The target is the arginine repressor from Staphylococcus.

Target sequence: MKREERQKFIEIIVQHNCITSKQDVIDIIEARFGIHFSLTTIANDFLQLNIHKVPSQHHRSRYQLISNDKPKYLEMLKKLYTDDIQRITVINHCILIQSSPGFGQTINFYIDALNLPDIIGTVSGNDTTMIMTRSTEVARCVVTTLFPAHQL

Starting minibinder sequence: SDEEAKRRGRELLRRLIEAVRRGDDEEADRVLEELRKVNEGGVRIIPQSTDEFVQINVIVDGRFWIFRYKKKPPAAYAVIILEMAIMVLE

The two are predicted to dock like this:
């Protein structure tokens, strides 16, 4: 199965099913095609397709394709701040954001999508997002912009 | 083995740091292609480079990390991000 074919099918799966883990996608593909893809392969496909875990008030958080709707990115970050961000620390030029498992890359995606000029690099893991800026003062300004309710 | 893949990943990332410090784009591109070959024992490194940024995905110890830096000077910021990638491979 070619990468493009696999990725088209992943989009269909995520759009028509309640996917709460990448393993759900692996299992569905294996059941339908008899092909086992690694978690690594599916994780990279999710990133290329802009599929991220999205908070929900009415049901469990699930993976969704994120459209290029920039006006909602900051609103989603405020919701994440309330529900899933556990700690924000400014360390030198960097902002360290600790979150519920599965949201580190999601937070990173929304922040990157805002395309803030003061952000020069990012790192994200399963529960961690780090945002690099040019100075501590700039890092604090970025925190205020992204999370106005947060007190440093 | 995981340890061999981690060591190779760290060695390649150190080469990338040196290339970035020198502005040696040809060496940086060669190293990114070598990084893509790291896929053994639960360790995988997946680089992506555009005109604007470099992104390096690292899967290690059951965890998934994304390292991204802009291709603009100063090189010191890219170096800091790449040093963090080395740290998760230790």
């Amino acid at each position: 199965m070619k990468r493009e074919e696999r990725q088209k099918f992943i989009e269909i799966i995520v759009q028509h099913n309640c996917i709460t883990s990448k393993q759900d996608v692996i299992d569905i593909i294996e059941a339908r095609f008899g092909i086992h893809f690694s978690l690594t392969t599916i994780a990279n496909d999710f990133l290329q397709l802009n599929i991220h875990k999205v908070p929900s008030q009415h049901h469990r958080s699930r993976y969704q394709l994120i459209s290029n709707d920039k006006p909602k990115y900051l609103e989603m970050l405020k919701k994440l701040y309330t529900d899933d961000i556990q700690r924000i620390t400014v360390i030198n030029h960097c902002i360290l954001i600790q979150s519920s498992p599965g949201f580190g890359q999601t937070i990173n995606f929304y922040i990157d999508a805002l395309n803030l000029p003061d952000i020069i690099g990012t790192v994200s893991g399963n529960d961690t997002t780090m945002i690099m800026t040019r100075s501590t003062e700039v890092a604090r300004c970025v925190v205020t912009t992204l999370f106005p309710a947060h007190q440093l | 083995s995981d340890e061999e893949a981690k060591r190779r990943g760290r060695e390649l990332l150190r080469r990338l740091i040196e290339a970035v410090r020198r502005g040696d784009d040809e060496e940086a591109d060669r190293v990114l292609e070598e990084l893509r070959k790291v896929n053994e024992g639960g360790v995988r490194i997946i680089p992506q480079s555009t005109d604007e940024f470099v992104q390096i995905n690292v899967i290690v110890d059951g965890r998934f990390w994304i390292f991204r830096y802009k291709k603009k000077p100063p090189a010191a910021y890219a170096v800091i991000i790449l040093e963090m990638a080395i740290m998760v491979l230790e």

All structures and binding outcomes described here come from computation, not from experiment.

The first variant carries W65Y and ranks lower than the starting design, which remains the parent sequence. Trp65, on strand 4 of the binder, lies against target residues Ser124 and Gly125. With tyrosine there, the binder cannot be placed reliably on the target. The broad indole ring may cover these small residues in a way that a single phenol ring cannot.

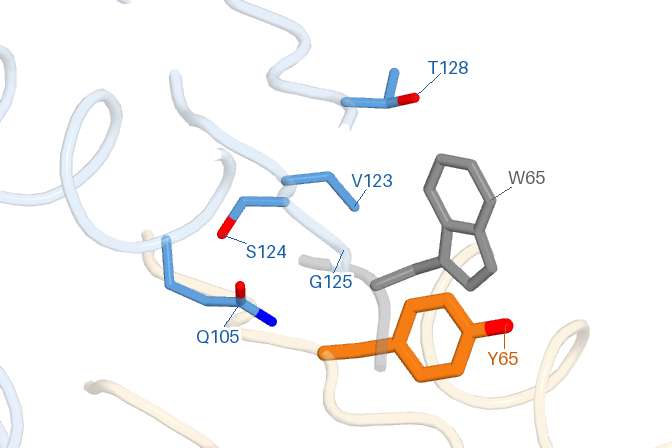
W65Y is shown near target Gln105, Val123, Ser124, Gly125 and Thr128, with the old side chain in gray, the new one in orange and target residues in blue. The close-ups each come from a single predicted structure, whose polar contacts are dashed; the description keeps to bonds found in a majority of the models.

Combining R44H, I59N and F67L leaves the ranking about the same, and the parent sequence is kept. On binder strand 2, His44 reaches target Thr40, whereas Arg44 has no stable partner. Asn59 on strand 3 meets Thr40 as the isoleucine does, and Leu67 on strand 4 preserves the contact with target Val123. Elsewhere, binder Asn57 gains target Leu47 and binder Trp65 gains Val123, while binder Lys70 loses its packing against target Ile120. Leucine appears to be an adequate hydrophobic replacement at position 67, although the three effects could offset one another.

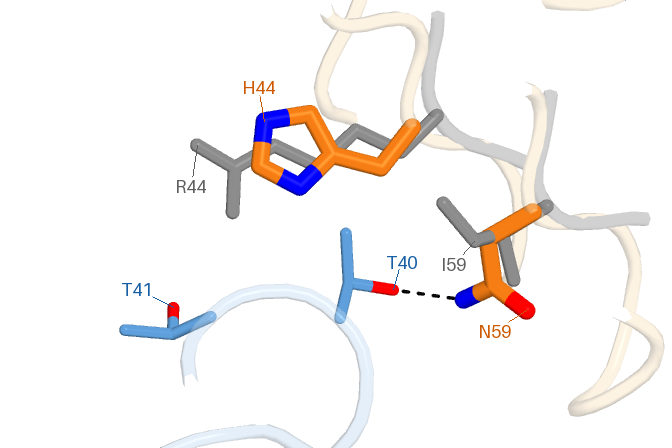
I59N and R44H are shown with target Thr40 and Thr41.

The predicted effect of R44S is neutral, so it is not adopted. Ser44 only grazes target Thr40 and Asn44, and the arginine it replaces holds no lasting contact. Similar results with arginine, histidine and serine suggest that this strand 2 position contributes little.

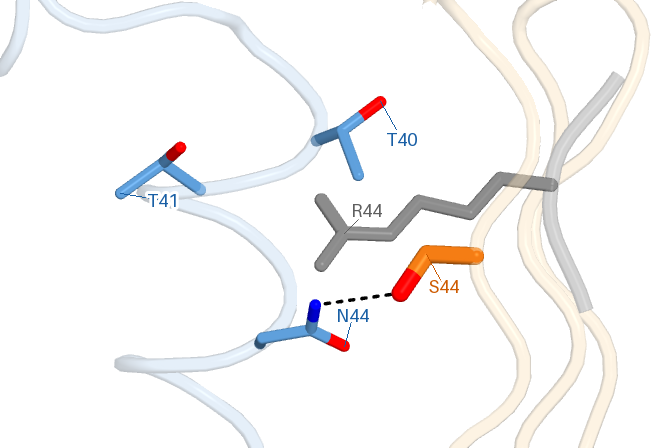
R44S is shown with target Thr40, Thr41 and Asn44.

F64L is favored by the calculation, and this variant becomes the parent sequence. Phe64, on binder strand 4, rests against target Ala43 and forms a backbone hydrogen bond to target Gln105. Leu64 keeps that bond and moves its packing to Gln105 itself. The smaller, branched side chain may fit more easily along the glutamine's methylene groups than a rigid ring does.

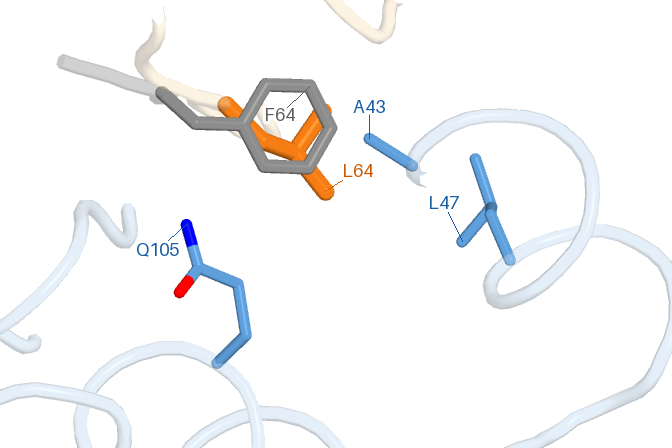
F64L appears beside target Ala43, Leu47 and Gln105.

The R68Q variant is predicted to bind far worse and is discarded. In the parent sequence, Arg68 on strand 4 lies against target Asp112 and forms a salt bridge with it, while its backbone pairs with that of target Thr122. The glutamine variant yields no dependable binding arrangement. Glutamine could make the same backbone bond, so the likely cause is the loss of arginine's positive charge and reach toward the aspartate.

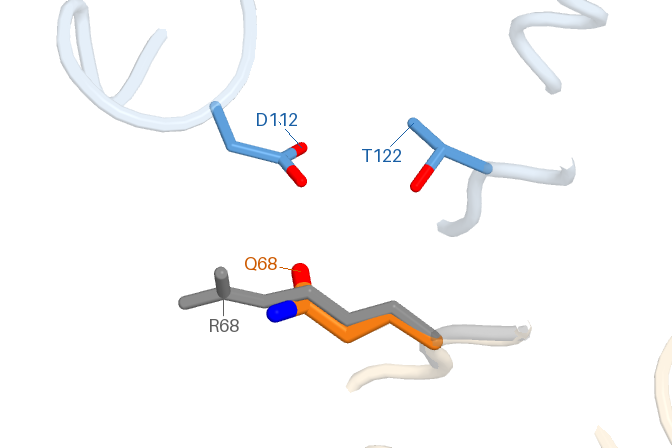
R68Q is shown with target Asp112 and Thr122, with the variant superimposed on the parent's pose.

With I80W, the ranking is essentially unchanged and isoleucine stays. Ile80, on binder helix 3, touches target Met132, and tryptophan keeps this contact while extending to target Cys94. Binder Gln55 also gains a hydrogen bond to target Asn17, and binder Ile66 and Lys70 gain contacts with target His16 and Ile119, respectively. The site seems to have room for a larger hydrophobic group, but the added contacts bring no predicted benefit.

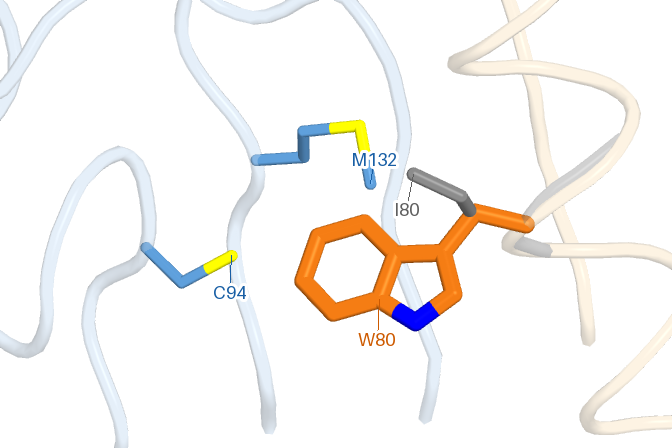
I80W is shown with target Cys94 and Met132, with the parent binder superimposed on the variant's pose.

I81V has a negative predicted effect and is not retained. Ile81 projects from binder helix 3 onto target Gly121, Val123 and Met132. Valine, one carbon shorter, only brushes Gly121, Thr122 and Met132, and the binder shifts. Its Tyr77 loses Met132, while its Asn57, Leu64 and Ile66 pick up target Asn44, Ala43 and Leu47, respectively. The full length of isoleucine is probably needed to seat the helix on this hydrophobic patch.

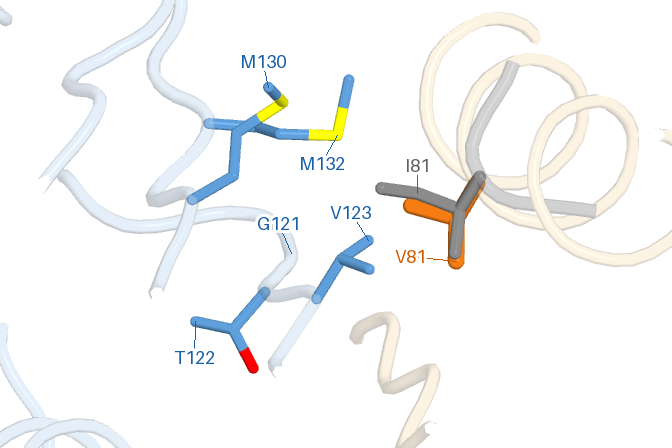
I81V appears with target Gly121, Thr122, Val123, Met130 and Met132.

The calculation neither favors nor disfavors I46L, and the parent sequence stands. Leu46 on binder strand 2 leans against target Asn44, whereas Ile46 has no persistent contact in the parent. An aliphatic group against a polar amide presumably offers little hydrophobic gain.

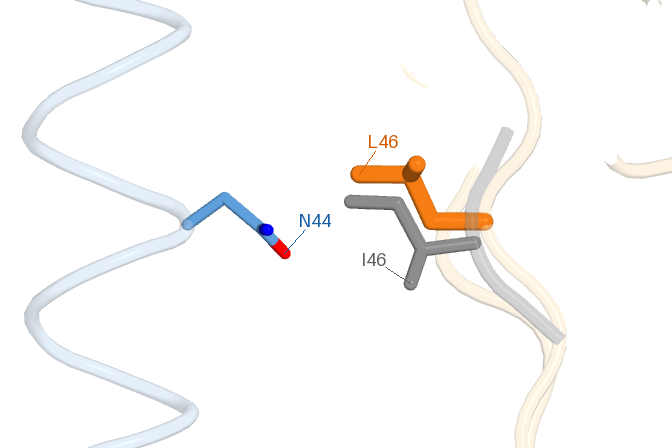
I46L is shown next to target Asn44.

The I66N variant ranks higher, and the substitution joins F64L in the parent sequence. Ile66, on binder strand 4, lies against target Gln105 and shares a backbone hydrogen bond with target Ser124. Asn66 maintains the backbone pairing and trades the packing for a hydrogen bond to target Asn108, although neighboring binder Trp65 loses contact with Ser124. The target residues here are polar, which probably suits an amide that can donate and accept hydrogen bonds better than it suits a hydrocarbon.

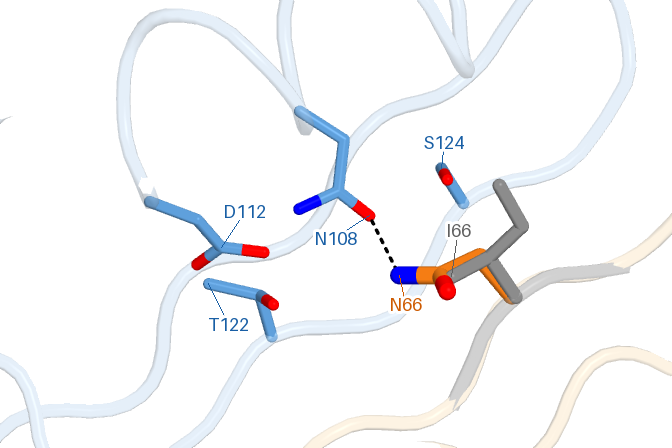
I66N is shown with target Asn108, Asp112, Thr122 and Ser124, with the parent binder overlaid on the variant's pose.

F67T is strongly disfavored by the calculation, so Phe67 remains. Both side chains contact target Val123 from binder strand 4, but with threonine, binder Asn66 loses its hydrogen bond to target Asn108 and binder Ile81 loses target Met132. New contacts from binder Trp65 to target Ser124 and from binder Met84 to Val123 do not compensate. Since leucine is tolerated here in the earlier combination, the position seems to need hydrophobic bulk more than an aromatic ring, and the small, polar threonine supplies too little.

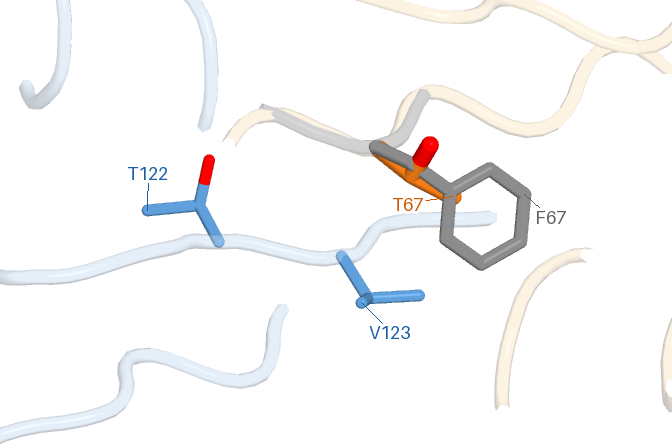
F67T is shown with target Thr122 and Val123, with the parent binder overlaid on the variant's pose.

Together, E52P, N66R and R68D have a large negative predicted effect, and none is carried forward. In the parent sequence, loop residue Glu52 skims target Asn115, Asn66 hydrogen-bonds to target Asn108 and Ser124, and Arg68 engages target Asp112 and Thr122. No reliable complex emerges for the variant. R68D replaces a salt bridge with a potential repulsion between two carboxylates, making it a plausible cause in light of R68Q. Its effect cannot be separated, however, from that of a restrictive proline at position 52 or a long, charged arginine at position 66.

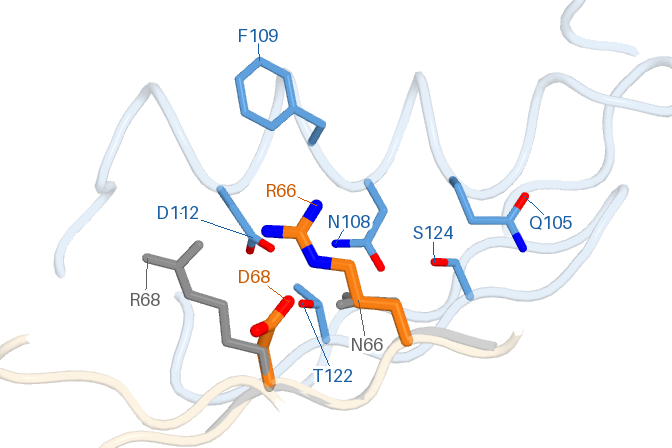
N66R and R68D are shown with target Gln105, Asn108, Phe109, Asp112, Thr122 and Ser124, with the variant placed on the parent's pose.

E52D ranks about level with the parent sequence and is set aside. Glutamate and aspartate both make only marginal contact with target Asn115. Shortening this binder loop residue while keeping its charge appears to matter little at the edge of the interface.

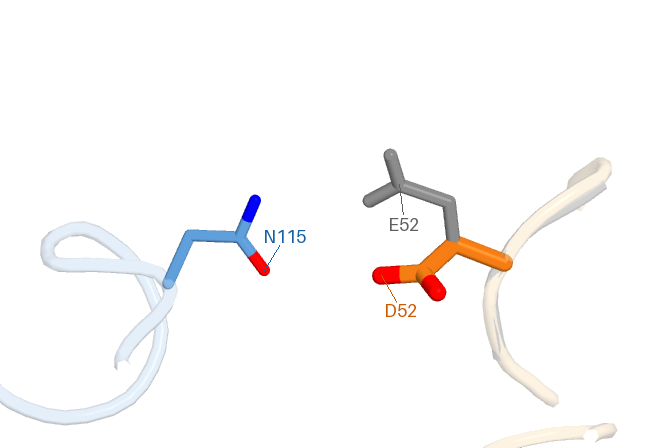
E52D is shown near target Asn115, with the parent binder placed on the variant's pose.

With Y77F, the binder is predicted to bind better, and the parent sequence now carries F64L, I66N and Y77F. Tyr77 on binder helix 3 sits against target Ile120 and Met132. Phe77 retains both and adds target His93. Removing the hydroxyl may let the ring settle against this largely nonpolar surface without the cost of partly burying a polar group.

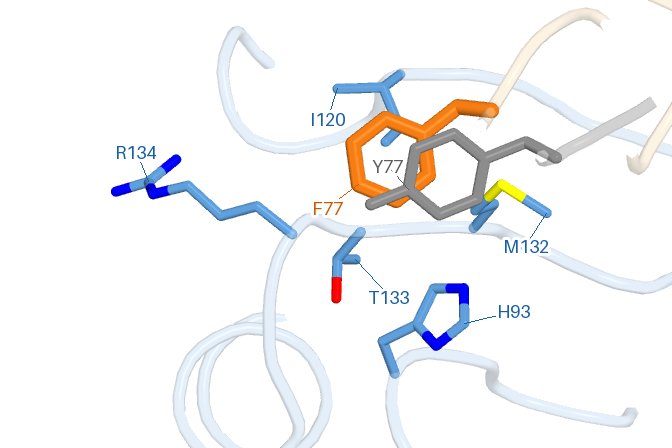
Y77F appears among target His93, Ile120, Met132, Thr133 and Arg134.

Q48I makes no appreciable difference to the ranking, leaving the parent sequence as it is. Neither glutamine nor isoleucine at this strand 2 position makes a sustained target contact. Elsewhere, binder Pro73 gains target Ile120, binder Arg44 and Ile59 lose target Asn44, and binder Phe77 loses target His93. These changes may cancel, or each may count for little.

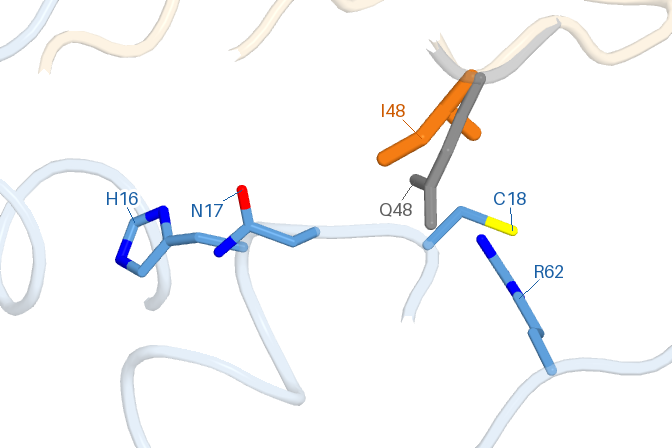
Q48I is shown with target His16, Asn17, Cys18 and Arg62, with the parent binder superimposed on the variant's pose.

The predicted effect of combining Q48I, A76E and E90Q is positive, and all three enter the parent sequence. The positions lie on binder strand 2, on helix 3 and at the C-terminus, and none holds a stable target contact before or after substitution. Binder Asn66 gains a hydrogen bond to target Gln105 and binder Pro73 gains target Ile120, while binder Ile81 loses target Gly121. Because Q48I alone is neutral, the improvement presumably involves one or both of the other substitutions, perhaps acting with it. The contacts do not reveal how.

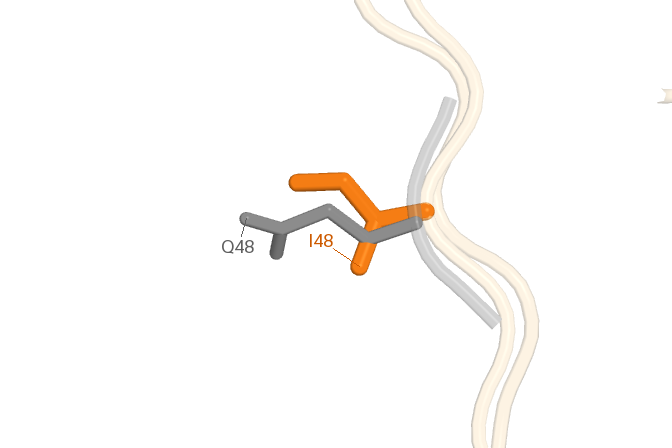
Q48I is shown with no target residue near enough to be drawn.

The best design overall carries Q48I, F64L, I66N, A76E, Y77F and E90Q. It ranks far higher than the starting design, and its interface is predicted with confidence.

Final sequence: SDEEAKRRGRELLRRLIEAVRRGDDEEADRVLEELRKVNEGGVRIIPISTDEFVQINVIVDGRLWNFRYKKKPPAEFAVIILEMAIMVLQ

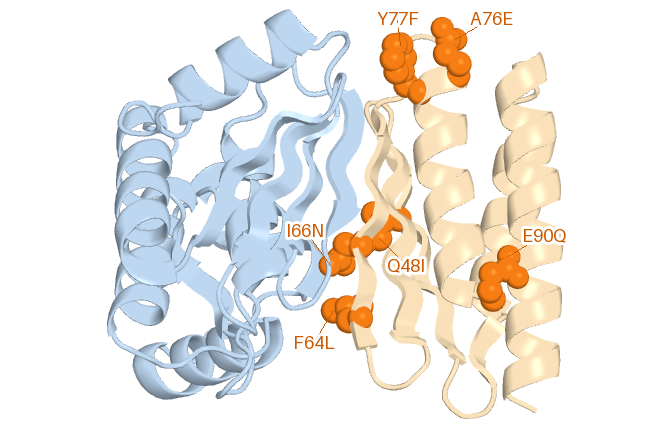
The whole final complex is shown with the target in pale blue, the binder in pale orange and the side chains that differ from the start as orange spheres.

The predictions favor a binder whose strand 4 pairs with the target strand running from Ile120 to Ser124, through backbone hydrogen bonds from binder positions 66, 68 and 70 to target Ser124, Thr122 and Ile120, respectively. Along that binder strand, they favor leucine at 64 against target Gln105, tryptophan at 65 over target Gly125, and a sizeable hydrophobic residue at 67 on target Val123. Position 66 does better with a polar amide, which in the final design hydrogen-bonds to target Gln105 and Ser124, and position 68 calls for arginine opposite target Asp112. Binder Lys70, which is never varied, also bonds to the backbone of target Leu116 and Ile119.

Binder helix 3 supplies the other main surface, and here the calculation prefers nonpolar side chains around target Met132. Phenylalanine at 77 also reaches target His93, Ile120 and Arg134, isoleucine at 81 also covers target Val123, and position 80 accepts isoleucine or tryptophan. The unvaried binder Met84 rests on target Met130.

The changes to avoid, according to the predictions, are removing or reversing the charge at binder position 68, placing a small polar residue at 67, and shrinking Trp65 or Ile81. The single substitutions tried at peripheral binder positions 44, 46, 48 and 52 offer no predicted gain.